Q: The target is an Hpt domain-containing protein from Limnobacter: MLYDPTEALTRIDNDLELLKMLIGVYLNERETYAHRLTKAYSAADWVELGNAAHNVKGASATIGLEMVREIAETLEKTCRTAPNVPSDKDIQSFQFLYEKLMDRLKQCESAMNQWLSGH

The starting nanobody is: EVQLQASGGGLVQPGGSLRLSCAASGIDFSANVMSWYRQAPGKQREVVATIAQNGSVSYQDSVEGRFTISRDMAKNTVYLQMNSLKPEDTAVYFCNALDRGGGFGRYWGQGTQVTVSS

A: All structures and binding effects here are computed predictions, not measurements.

Q: If we make R100T in the binder's CDR3, numbering sequentially along each chain, do we lose affinity?

A: No, we are predicted to gain it. The arginine hydrogen-bonds to target T62 and the backbone of target G58. Threonine gives up both bonds but still rests against T62, which binder F104 now also reaches. A compact side chain may simply fit better here. This variant becomes the incumbent.

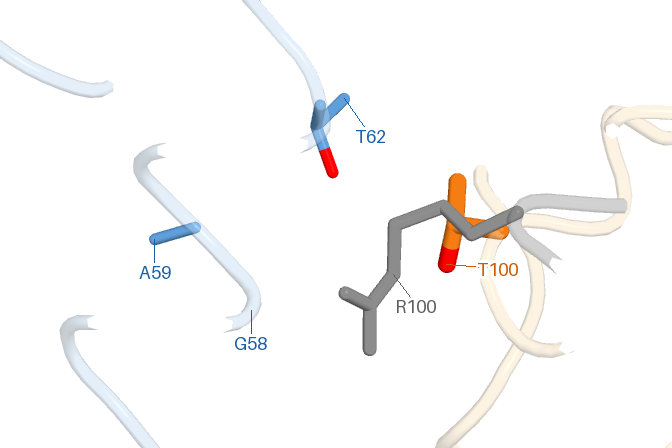
R100T near target G58, A59 and T62, with the old side chain gray, the new one orange and target residues blue. In every panel, a dashed line is a polar contact in that particular model; some don't hold up in repeat predictions, and the text doesn't count them.

Q: Does S56N with V57T, in CDR2, help or hurt?

A: Neither, in the model. Asparagine keeps serine's hydrogen bond to target E29, trading contact with target V25 for contact with E29. Position 57 only grazes V25 either way. The incumbent stays.

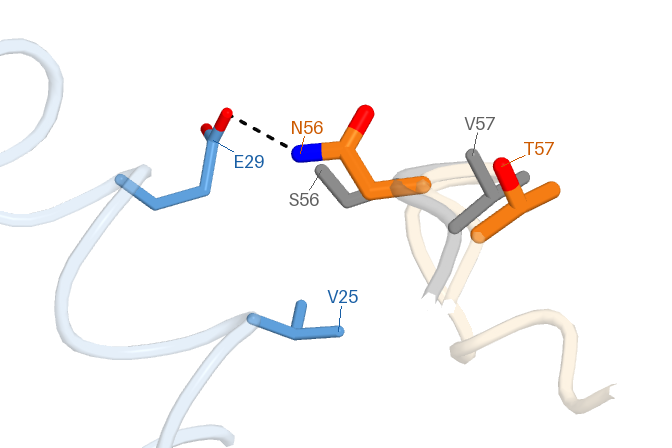
S56N and V57T near target V25 and E29.

Q: S58D in CDR2 with F104L in CDR3 would impair recognition of the target. True?

A: True, predicted recognition is greatly impaired, so neither is kept. Aspartate lies against target M21 as serine does, while leucine keeps target R11 but loses T62. Placing a charge against a hydrophobic methionine may be costly, though the two effects cannot be separated.

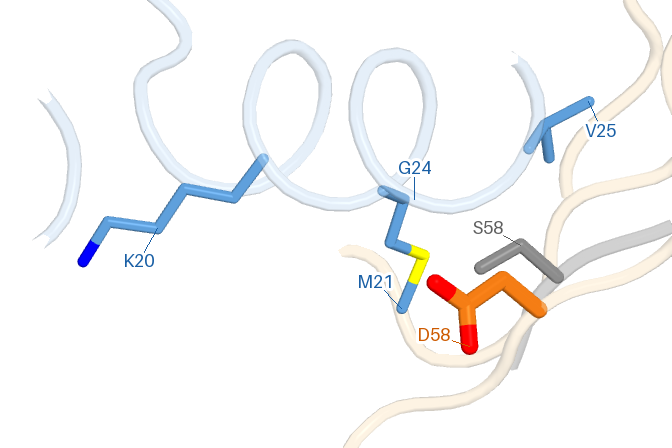
S58D near target K20, M21, G24 and V25.

Q: Do L98F and F104K, both in CDR3, make a better or a worse binder?

A: Neither; it is predicted to stay comparable. F98 adds target R11 to leucine's contact with target I12, and binder T50 meets target L18. K104, however, loses R11 and T62 and finds no lasting partner. Gains and losses may cancel, and the incumbent stands.

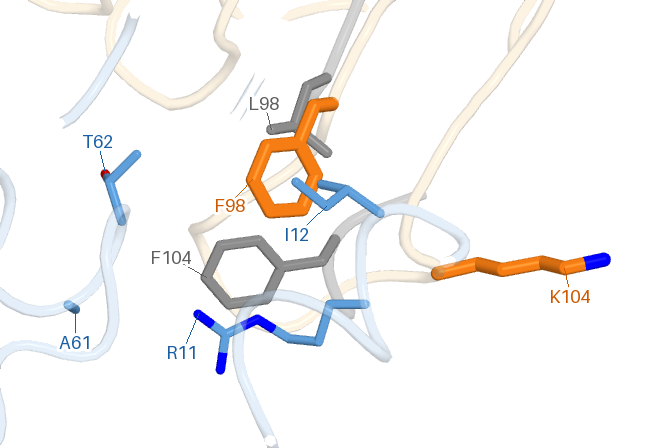
L98F and F104K near target R11, I12, A61 and T62.

Q: Describe how the variant with N54S and S58V, both in CDR2, binds compared with the incumbent.

A: It is predicted to bind more tightly. S54 hydrogen-bonds to target E29, which asparagine only brushes. V58 extends serine's contact with target M21 to V25, although binder T50 loses M21. The new bond or the hydrophobic contact could be responsible, and both mutations carry forward.

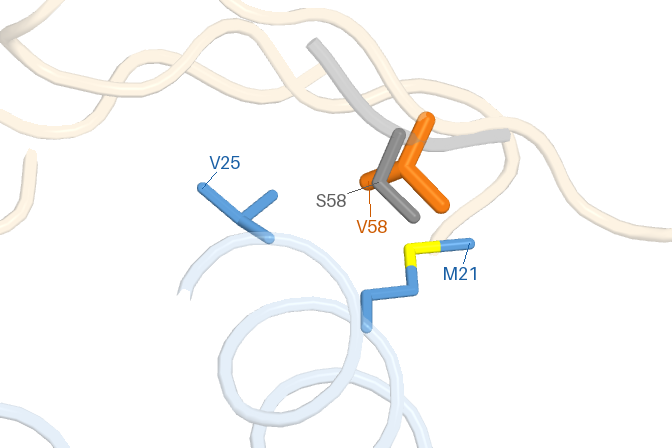
S58V near target M21 and V25.

Q: How is binding affected by T50W in CDR2 with F104E in CDR3?

A: Very negatively, by prediction, and both are dropped. In the incumbent, T50 sits against target L18, and F104 against target R11, A61 and T62. The variant cannot be placed reliably, so its contacts are unknown. Tryptophan may be too bulky, or glutamate a poor substitute for the ring.

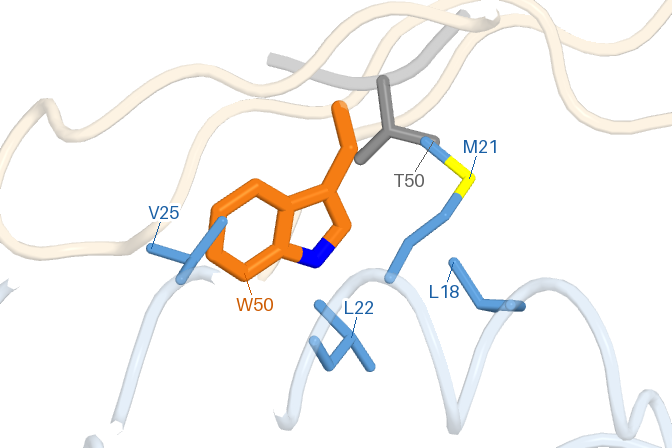
T50W near target L18, M21, L22 and V25.

Q: If we make V33G in CDR1 and S54A in CDR2, do we lose affinity?

A: Yes, predicted affinity falls sharply, and the incumbent stays. Glycine removes the side chain that meets target L22, and alanine removes the hydroxyl that bonds to target E29. Either loss could matter, but the variant's position on the target is too uncertain to say more.

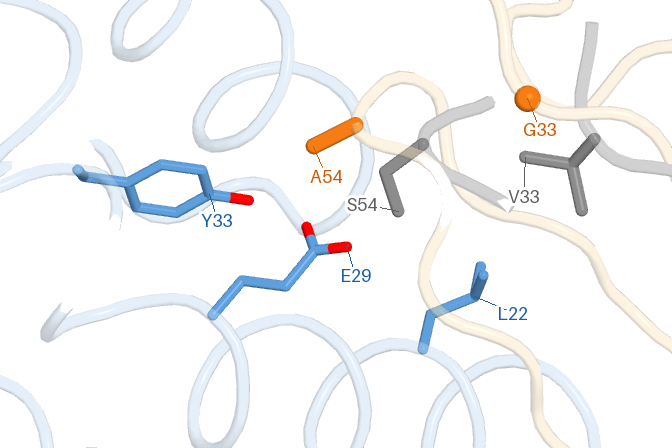
Binder mutations S54A and V33G near target L22, E29 and Y33.

Q: Does V33I in CDR1 with A52V in CDR2 help or hurt?

A: It helps, in the model. I33 keeps valine's contact with target L22, and V52 settles against target V25, which alanine hardly reaches. Slightly larger branched side chains plausibly fill the space over this hydrophobic helix face. Both join the incumbent.

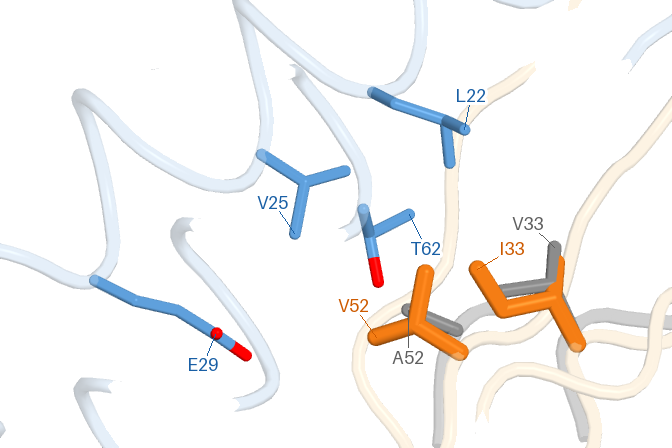
V33I and A52V near target L22, V25, E29 and T62.

Q: S35T in CDR1 with T100S in CDR3 would impair recognition. True?

A: True, recognition is predicted to suffer, so both are discarded. Position 35 only skims target L18 with either residue. At 100, serine lacks threonine's methyl group and largely loses target T62. That is the visible change, though S35T may contribute.

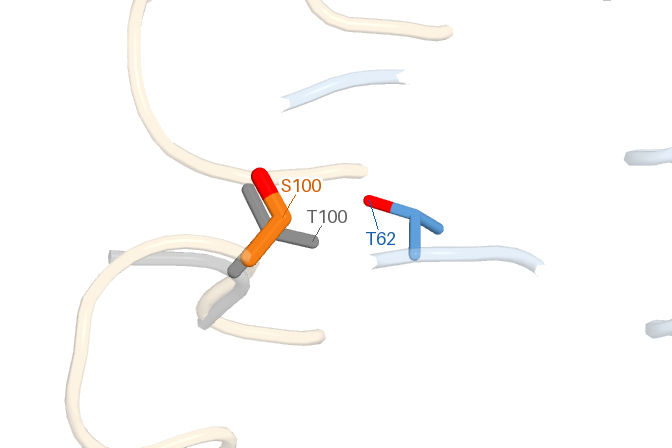
T100S near target T62.

Q: Do S56K and V58I in CDR2 make a better or a worse binder?

A: A worse one, as predicted, and neither is kept. Lysine touches target E29 but loses serine's hydrogen bond and forms no salt bridge, despite the opposite charges. Isoleucine meets target M21 and V25 just as valine does. The lost bond or the added bulk could explain the decline.

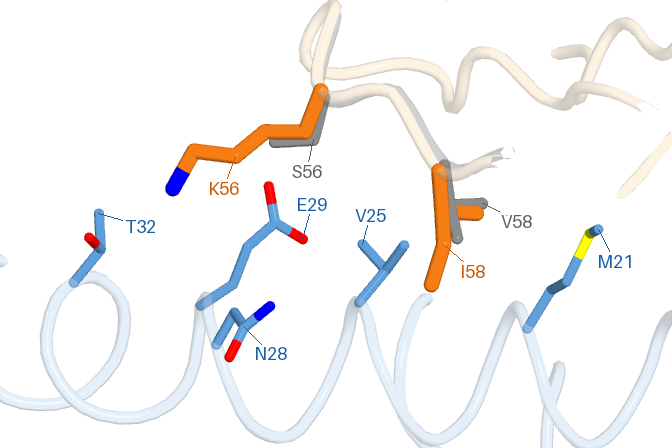
V58I and S56K near target M21, V25, N28, E29 and T32.

Q: How does the variant with V52A and Y59W in CDR2 compare with the incumbent?

A: It is expected to bind more weakly, so the incumbent remains. Alanine gives up most of the contact with target V25, and tryptophan, like tyrosine, only grazes target M21. Binder S56 gains contact with target E29. The result fits a useful role for V52, without isolating it.

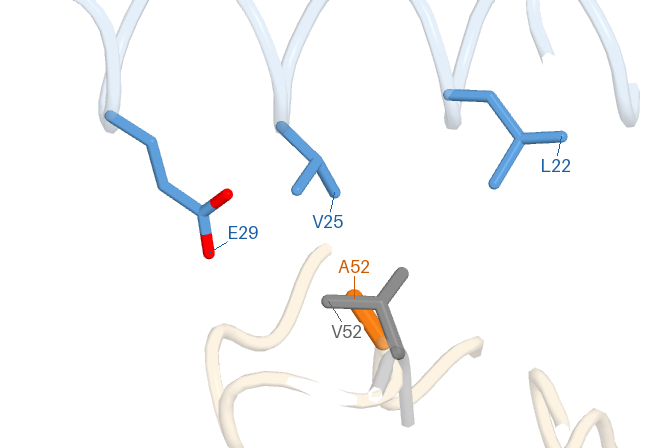
V52A near target L22, V25 and E29.

Q: How is binding affected by V58P in CDR2 with F104V in CDR3?

A: It isn't, really, according to the prediction. Proline preserves the contacts with target M21 and V25, and binder S56 picks up V25. V104 loses the ring's contacts with target R11, A61 and T62, so those appear dispensable in this pairing. Neither mutation is adopted.

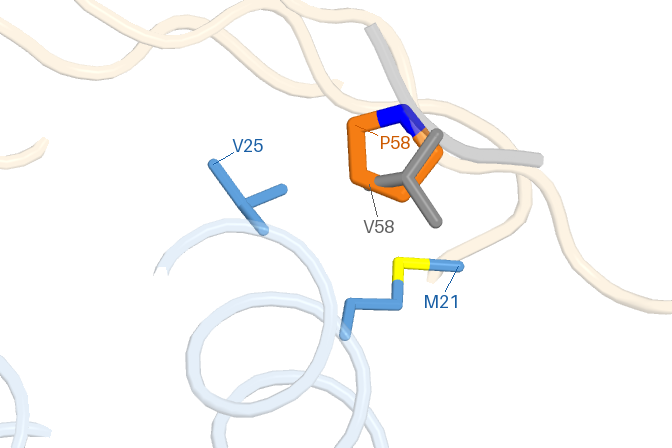
V58P near target M21 and V25.

Q: If we make Y59F alone in CDR2, do we lose affinity?

A: No, predicted affinity is kept. Both rings lie at the fringe of target M21, so the hydroxyl seems to contribute little. The incumbent retains tyrosine.

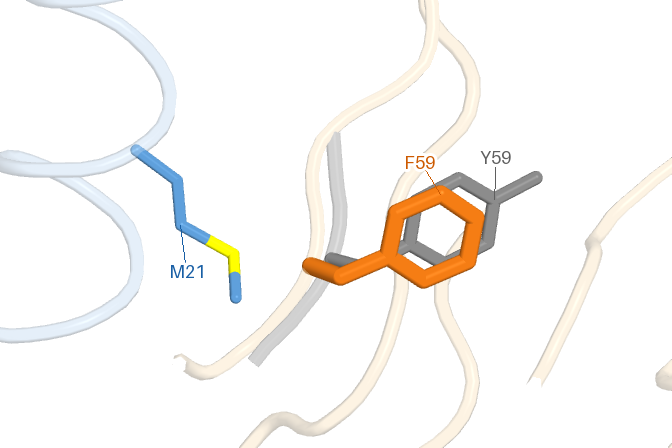
Y59F near target M21.

Q: Does V58G in CDR2 with F104Y in CDR3 help or hurt?

A: It is predicted to help, and both carry forward. Glycine gives up most of valine's contact with target M21 and V25, while binder T50 regains M21 and binder S56 rests against target E29. Tyrosine keeps target R11 and T62 but not A61, and binder T100 loses T62. These contacts do not clearly explain the gain, though less bulk at 58 may let neighboring residues seat better.

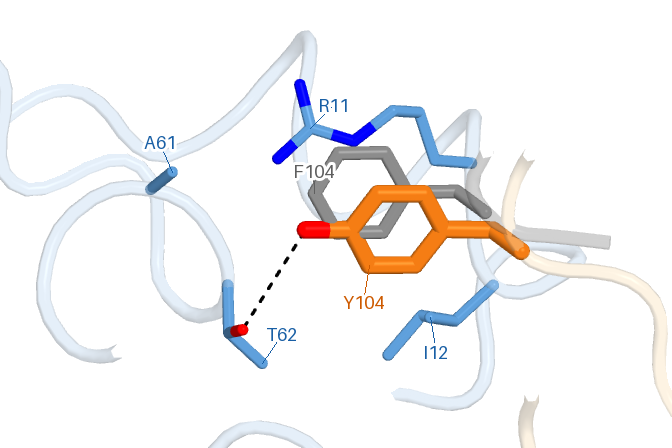
F104Y near target R11, I12, A61 and T62.

Q: G58R in the binder's CDR2 with Y104N in CDR3 would impair recognition. True?

A: True, the model has recognition impaired, and both are dropped. Arginine reaches target M21, G24 and V25 and hydrogen-bonds to the G24 backbone, well beyond what glycine offers. Asparagine loses target T62 and nearly loses R11. The new contacts may fail to repay the lost ring, or arginine may itself be unwelcome.

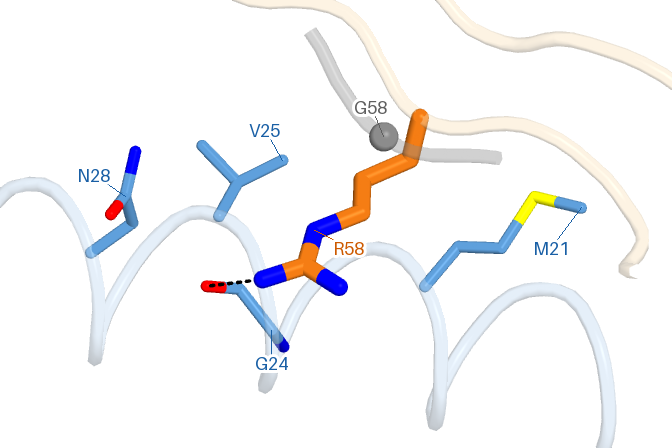
Binder G58R near target M21, G24, V25 and N28.

Q: Do G58I and Y104Q, at the same binder positions, make a better or a worse binder?

A: A much worse one, by prediction, so the incumbent stays. Isoleucine covers target M21 and V25, and glutamine keeps target R11 but loses T62. Binder Y37 gains contact with target D15, while binder T50 loses M21 and S56 loses its close fit against target E29. Bulk at 58 may disturb its neighbors, but the missing ring could matter too.

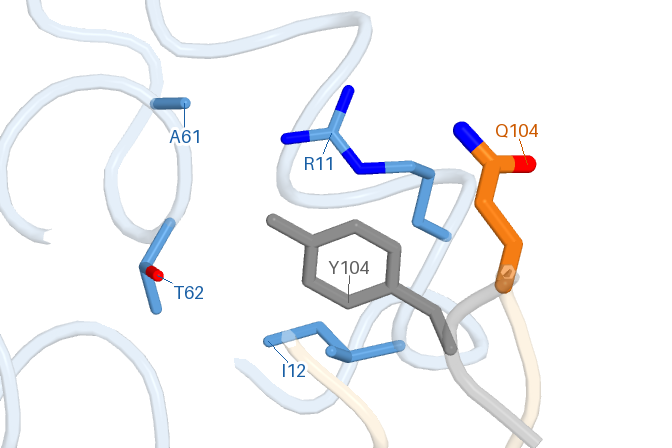
Y104Q near target R11, I12, A61 and T62.

Q: Which design is best overall?

A: The incumbent carrying V33I, A52V, N54S, S58G, R100T and F104Y. It is predicted to bind far better than the start, with a confidently modelled interface.

Its sequence is: EVQLQASGGGLVQPGGSLRLSCAASGIDFSANIMSWYRQAPGKQREVVATIVQSGSVGYQDSVEGRFTISRDMAKNTVYLQMNSLKPEDTAVYFCNALDTGGGYGRYWGQGTQVTVSS

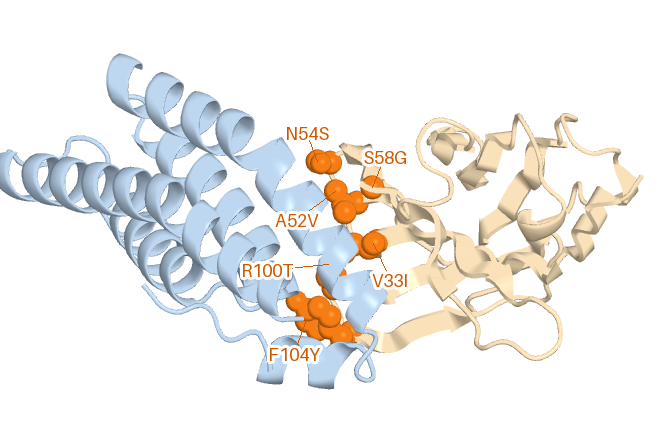
The final complex, with the target pale blue, the binder pale orange and side chains that differ from the start as orange spheres.

Q: What does this target want from a binder?

A: The predictions favor modestly sized side chains over its hydrophobic helix face: binder I33 on target L22, V52 on V25, T50 on M21, and framework V47 on E17, L18 and M21. Alongside them, the small hydroxyl side chains of binder S54 and S56 hydrogen-bond to target E29.

At the target's loop, binder Y37 hydrogen-bonds to D15, and binder R106 forms salt bridges with D13 and D15 and bonds to the backbone of I12. Like V47, these two are never varied, so their importance is inferred from contacts. Binder L98 covers I12, and Y104 spans target R11 and T62, although some variants without a ring there hold level. Threonine is favored over arginine at binder 100, and glycine, in combination with Y104, at binder 58.

The predictions argue against stripping down binder 33, 52 or 100, removing the hydroxyl at 54, placing tryptophan at 50 or lysine at 56, putting charge or isoleucine at 58, and using leucine, glutamate, asparagine or glutamine at 104. Each of these warnings comes from paired mutations, so none convicts a single residue.